Scientist: How does a nanobody grip a surface where greasy side chains lie among charges and exposed backbone? The target is a VOC domain-containing protein from a Poribacteria bacterium.

Target sequence: MEASLWNIGIKVEDLDAEISFFEELGGKLLSRGSRIREDGDHPHALLEFGGTRLFLTPKPVFQDALDHLLMPGLTHAVFEVDDLDEAYQRLTALGTEVLLAPVEISTDFGSRRISFYRSPNGLVFEVMQILESKV

Starting nanobody: QVQLVESGGGLVQAEGSLRLSCLVSGDYFIYNPLGWYRQAPGKQREFVARINWLGRTKYADSVRGRFTISKDNSKKTLYLQMGSLQPEDTAVYYCRLYSYDGYWGQGTQVTVSS

The two are predicted to dock like this:
């Protein structure tokens, strides 16, 4: 399975303040949006900094599938693959905990198929396949 | 689109039992985590139980040992077997699919009389 790091995920308390902080350090805001759901507004931002992308949100999509409340800070790693169905079959064959099974989504920075897992040692990671990029 | 339909609620005497069912339409049933929540009058919706595709379960402390969550992949149905029911278990019970969009059922009323 060939995979490359696409971004890291970060839970924030104050999205605007964190965006401003990284922009003062020379980070670049690539995209900003919000998703309206039954429990309210789910805002997010995608930044470029330090040779990678930072995905910032106060409400990580997988929070409720976890046994504990996430603290602000680094929450997960995101790996891009060419074929999410193949990766998913390998991960499930290993008995990997699935937090969110593969689904196609459309965001302000493009469309992709995403999925979330927890490793045996507790690492939360996303495996995703880009369908269309807008950044 | 995913729809979740709960059934099996009703009126039961204290110490009685009920089994709730949640029929899930759509493709997400087998691998996503599934769970039950409840909401008593005047209270916030609270977690009851969750099951993942490996069969691992999690229960709220208030129901541990009395309730059992299970699922049947062939019927795409999630279950909650509730035993030793008490008046404090009176609530509307909701099933939930832990997916990207987050889906909830309409709820089924459970009333436990003393």
């Amino acid at each position: 399975m060939e995979a490359s790091l696409w971004n890291i995920g970060i839970k924030v308390e104050d999205l605007d303040a964190e965006i401003s902080f990284f922009e003062e350090l020379g980070g670049k805001l690539l995209s900003r949006g919000s998703r309206i759901r039954e429990d309210g507004d789910h805002p997010h931002a995608l930044l470029e900094f330090g040779g990678t992308r930072l995905f910032l949100t106060p409400k990580p999509v997988f929070q409720d599938a976890l046994d504990h409340l996430l603290m602000p800070g680094l929450t997960h790693a995101v790996f891009e693959v060419d074929d999410l169905d193949e990766a998913y079959q390998r991960l499930t064959a290993l008995g990997t905990e699935v937090l969110l099974a593969p689904v196609e989504i459309s965001t302000d920075f493009g469309s992709r198929r995403i999925s979330f897992y927890r490793s045996p040692n507790g690492l939360v990671f996303e495996v995703m396949q880009i369908l269309e990029s807008k950044v | 689109q995913v729809q979740l339909v709960e059934s099996g609620g009703g009126l039961v005497q204290a110490e009685g039992s009920l089994r709730l069912s949640c029929l899930v339409s759509g493709d997400y049933f087998i691998y996503n985590p599934l769970g039950w929540y409840r909401q008593a009058p005047g209270k916030q919706r609270e977690f009851v139980a969750r099951i993942n595709w490996l069969g691992r379960t999690k229960y709220a402390d208030s129901v541990r040992g009395r309730f059992t969550i299970s699922k049947d992949n062939s019927k795409k149905t999630l279950y909650l077997q509730m035993g030793s029911l008490q008046p404090e278990d009176t609530a509307v019970y909701y099933c939930r699919l832990y997916s990207y969009d987050g889906y909830w059922g309409q709820g089924t009323q459970v009333t436990v009389s003393s």

Colleague: It has to cover the nonpolar parts while giving partners to the polar groups it buries. Every structure and binding effect here is computed, not measured. Numbering is sequential along each chain, not by an antibody scheme.

Scientist: Take Y31N in the binder's CDR1, where the tyrosine rests against target Y88 and T92.

Colleague: It is predicted to bind far more weakly, and no reliable pose emerges. In this parent, losing the ring probably removes important packing.

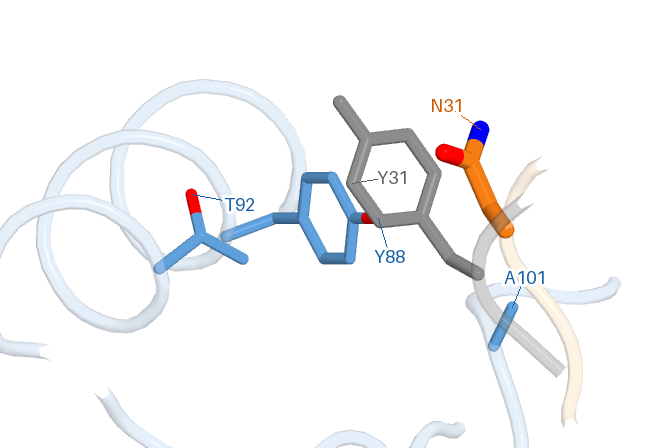
Y31N near target Y88, T92 and A101, with the old side chain gray, the new one orange and target residues blue. Each close-up shows one of several predicted models, with close polar atoms joined by dashes; the description keeps to bonds found in a majority of the models.

Scientist: What about Y31M, a flexible, nonpolar replacement for the same ring?

Colleague: This variant underperforms badly in silico, again without a dependable pose. Hydrophobicity alone apparently cannot replace the tyrosine.

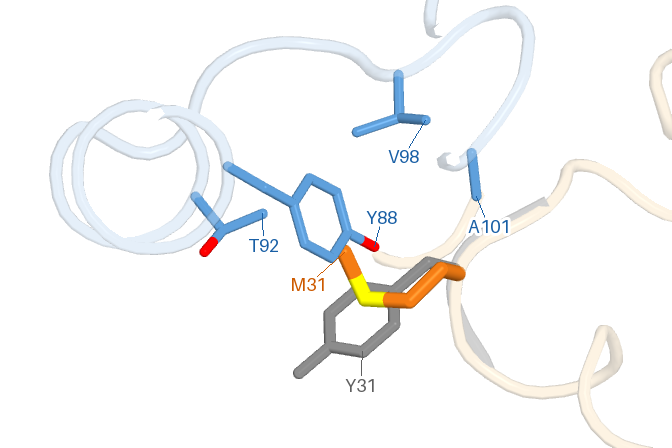
Y31M laid onto the parent's pose, near target Y88, T92, V98 and A101.

Scientist: And Y28K+Y31R? Besides that ring, it replaces a CDR1 tyrosine that grazes target P102.

Colleague: The pair is predicted to impair binding severely, leaving placement uncertain. Positive charges may suit this uncharged patch poorly, but the edits cannot be judged separately. The starting nanobody remains the parent.

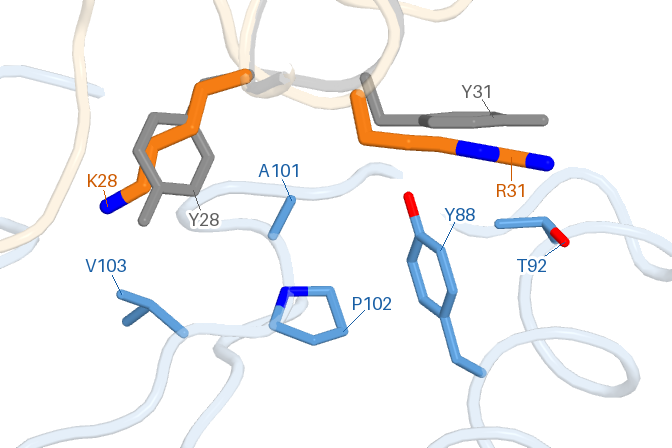
Y28K+Y31R laid onto the parent's pose, near target Y88, T92, A101, P102 and V103.

Scientist: In CDR2, K58 only brushes target D67. What does K58H do?

Colleague: It is predicted to bind more tightly and becomes the parent. The histidine lies against D67, so a compact ring may settle there better than a mobile lysine.

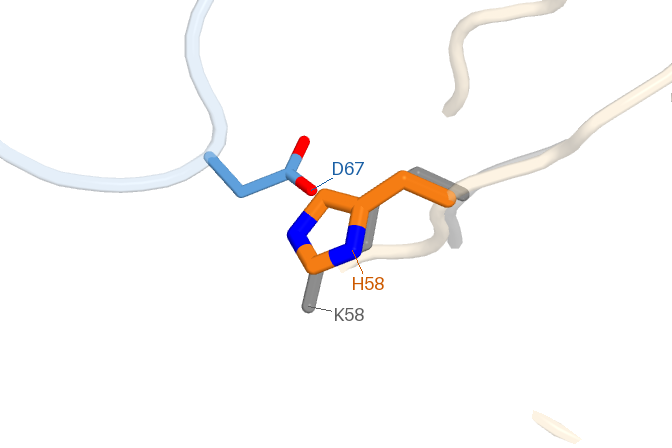
K58H beside target D67.

Scientist: R56K keeps the charge on a CDR2 residue that, in this parent, scarcely reaches target E97.

Colleague: That outperforms in silico and is kept. The lysine is just as marginal to E97, so the contacts don't explain the gain.

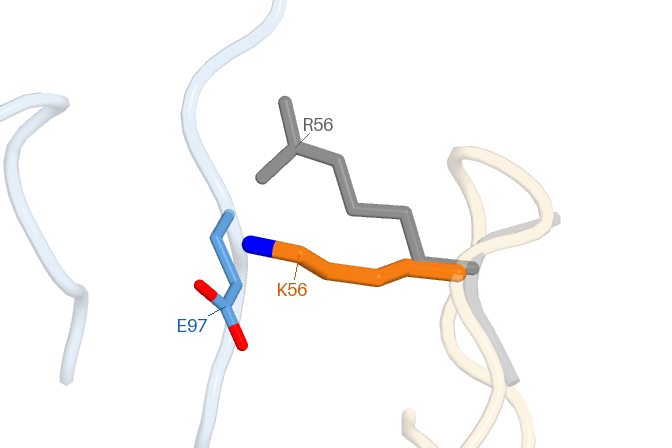
R56K beside target E97.

Scientist: How about W53N? This CDR2 tryptophan covers target T92, G95 and V98 and hydrogen-bonds to the T96 backbone.

Colleague: It is predicted to stabilize the complex and is carried forward. The asparagine bonds to the backbone of both T96 and V98 and packs against E97 and V98. Binder N52 gains a hydrogen bond to target E97, while binder Y31 loses contact with target T92. A small amide, able to donate and accept hydrogen bonds, seems to match this exposed backbone better.

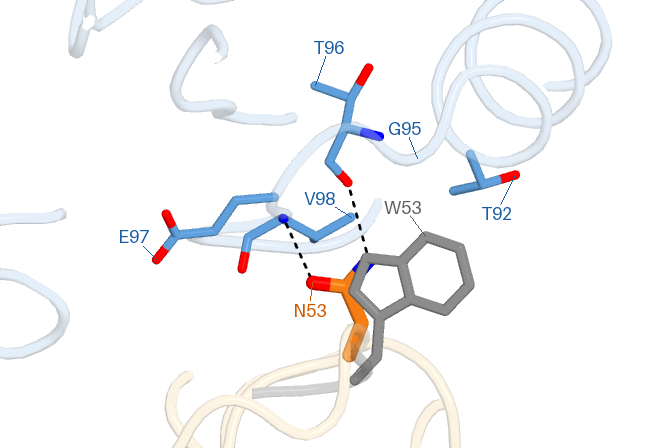
W53N among target T92, G95, T96, E97 and V98.

Scientist: Binder R50, also in CDR2, bonds to the backbone of target D64 and L66 and leans on A65. What happens with R50V?

Colleague: It is predicted to destabilize the complex greatly, with no trustworthy pose. Valine has neither the reach nor the donors that arginine presumably offers those backbone carbonyls.

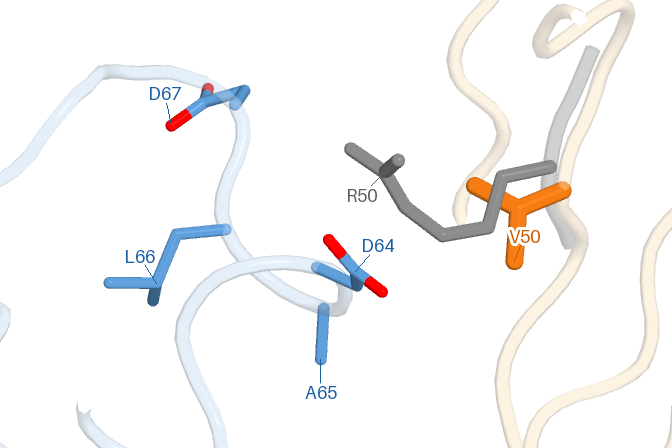
R50V near target D64, A65, L66 and D67.

Scientist: Consider F29S+Y31N in CDR1. F29 has no consistent target contact, and Y31 now packs only against target Y88.

Colleague: Together they are predicted to improve binding, giving a new parent. S29 and N31 both hydrogen-bond to Y88, and N31 also packs against Y88 and target V98. Y31N alone fared very poorly in the starting nanobody, so context matters. The serine, the intervening edits such as W53N, or both may let the loop sit differently.

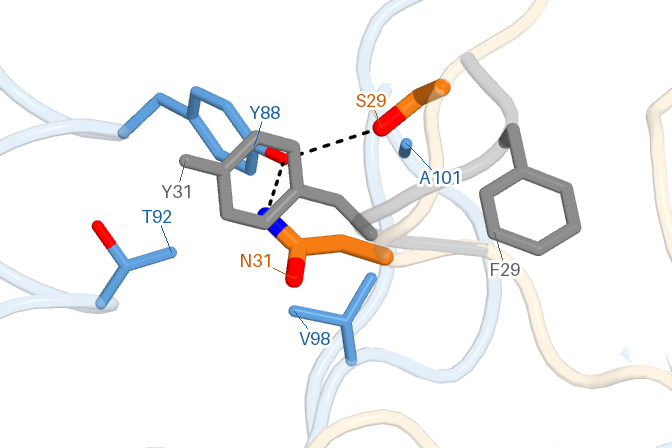
F29S+Y31N near target Y88, T92, V98 and A101.

Scientist: N53F puts a ring in place of the amide that bonds to the backbone of target T96 and V98.

Colleague: It is predicted to bind much more weakly, and no convincing pose is found. Phenylalanine's side chain cannot hydrogen-bond, which even tryptophan's can, so it probably leaves that backbone unsatisfied.

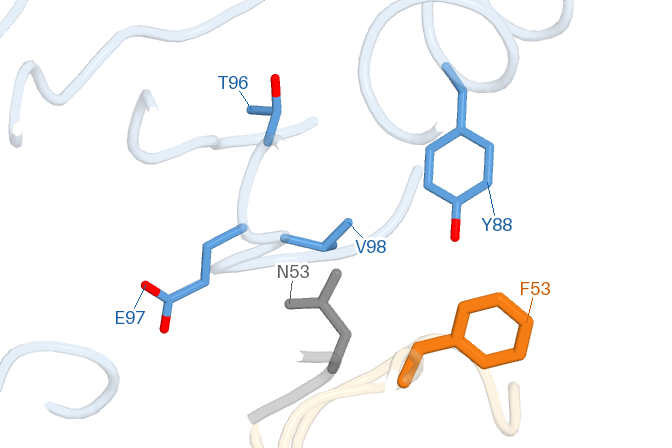
N53F near target Y88, T96, E97 and V98.

Scientist: In CDR3, S99 just skims target L100. Does S99D matter?

Colleague: Predicted binding is essentially unchanged, so the parent stays. The aspartate also just skims L100, suggesting a peripheral position.

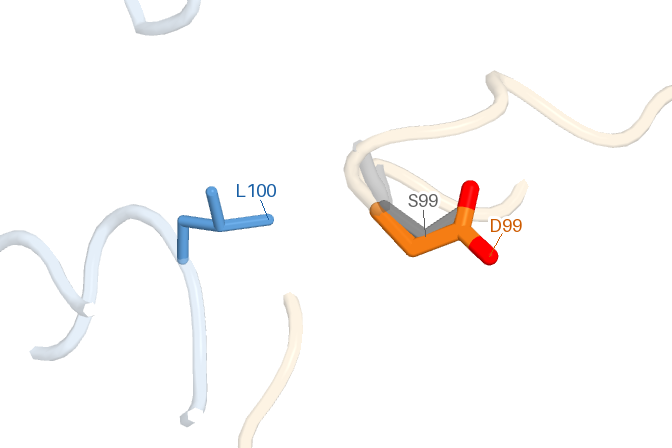
S99D beside target L100.

Scientist: Next door, binder Y98 lies against target D64 and A65. And with Y98E?

Colleague: The variant underperforms in silico. The glutamate sits close to D64, where repulsion is likely. Binder R96 also stops packing on D64 and nears the like-charged target R37, and binder R50 loses a bond to the target's A65 backbone.

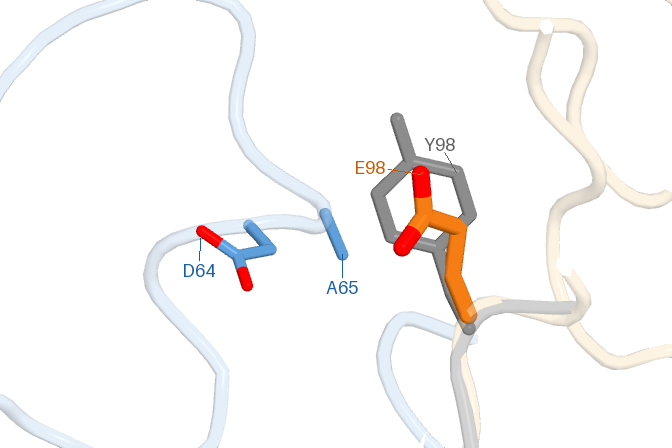
Y98E beside target D64 and A65.

Scientist: What of Y100S in CDR3? The tyrosine nestles among target R35, V61, L100, V103, I105 and I114, with its backbone bonded to R35 and R37.

Colleague: That is predicted to impair binding. Serine hydrogen-bonds to R35 and keeps the backbone bond to R37, and binder D101 gains a salt bridge with R35. These polar contacts apparently cannot repay the lost hydrophobic packing.

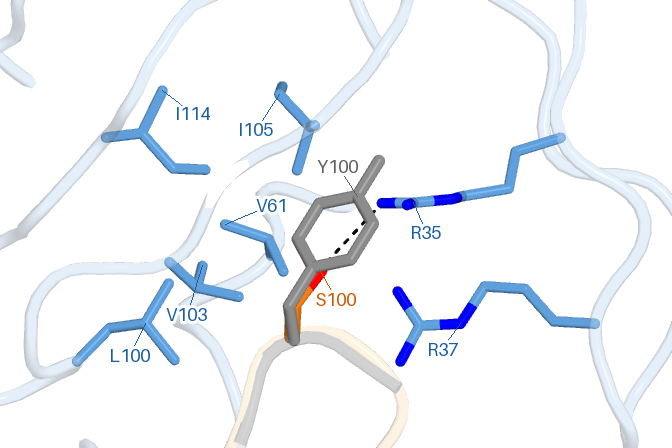
Y100S among target R35, R37, V61, L100, V103, I105 and I114.

Scientist: N53M offers a flexible chain where the amide bonds to target T96 and V98.

Colleague: It underperforms by a wide margin in silico. Methionine touches T92 and V98 but makes neither backbone bond, which supports a need for hydrogen bonding here. Binder S29 also loses its bond to target Y88, while binder N31 and L54 lose packing on target V98 and T96, respectively.

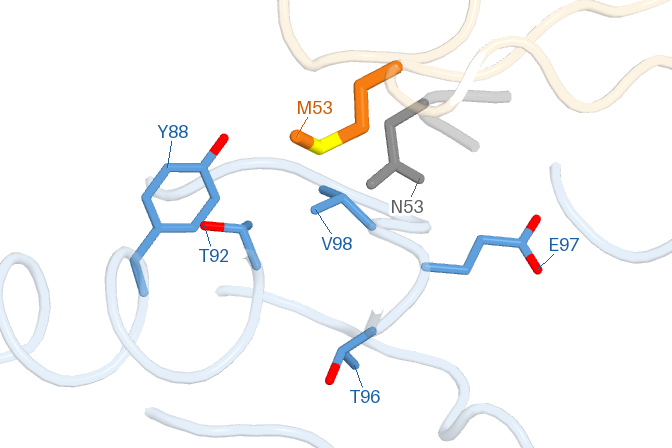
N53M among target Y88, T92, T96, E97 and V98.

Scientist: And N32P+L54S? N32 in CDR1 packs on target A101 and bonds to its backbone, while L54 in CDR2 covers target G95, T96 and E97.

Colleague: The pair is predicted to destabilize the complex. Proline, which has no donor, only grazes A101, and serine makes no lasting contact. Binder S29 and N31 lose their bonds to target Y88, although S29 now packs on Y88 and P102, and the binder's I30 backbone bonds to Y88. Either edit could be responsible.

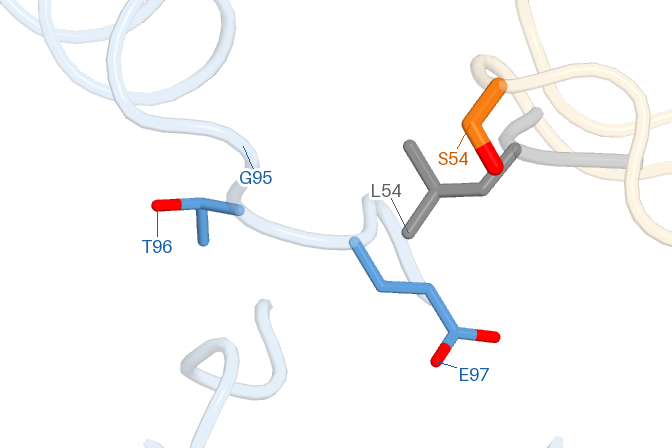
L54S, one edit of the pair, near target G95, T96 and E97.

Scientist: Y100G removes the binder side chain that fills the pocket around target V61, L100, V103, I105 and I114.

Colleague: It is predicted to bind more weakly. Glycine merely brushes the pocket. Binder N31, P33 and Y98 gain packing on target T92, V98 and L100, respectively, but the hydrogen bonds from S29 and N31 to target Y88 vanish. As with serine, an unfilled pocket is the likely cost.

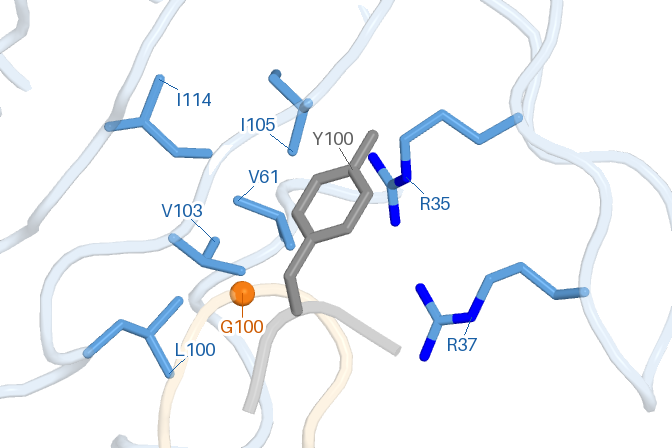
Y100G among target R35, R37, V61, L100, V103, I105 and I114.

Scientist: Which design is best overall?

Colleague: The one carrying F29S+Y31N+W53N+R56K+K58H. It is predicted to bind far more tightly than the start, with a confidently modelled interface.

Final sequence: QVQLVESGGGLVQAEGSLRLSCLVSGDYSINNPLGWYRQAPGKQREFVARINNLGKTHYADSVRGRFTISKDNSKKTLYLQMGSLQPEDTAVYYCRLYSYDGYWGQGTQVTVSS

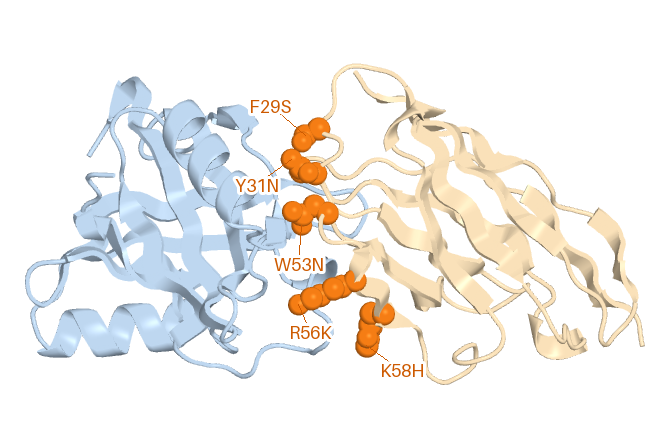
The final complex, with the target pale blue, the binder pale orange and the changed side chains as orange spheres.

Scientist: So what does this target want from a binder?

Colleague: The predictions favor a large hydrophobic side chain, here tyrosine, at binder position 100, and a small amide at 53 for the backbone of target T96 and V98. Around target D64, they favor binder R50 for backbone bonds, R96 for a salt bridge and Y98 for packing, with H58 against target D67. Small polar residues at binder 29 and 31 suit target Y88, though they are only seen to help together, in the edited background. Binder N32 and L54 are best retained, while 99 tolerates aspartate. The predictions argue against shrinking 50 or 100, putting an acid at 98, or placing a bulky nonpolar side chain at 53.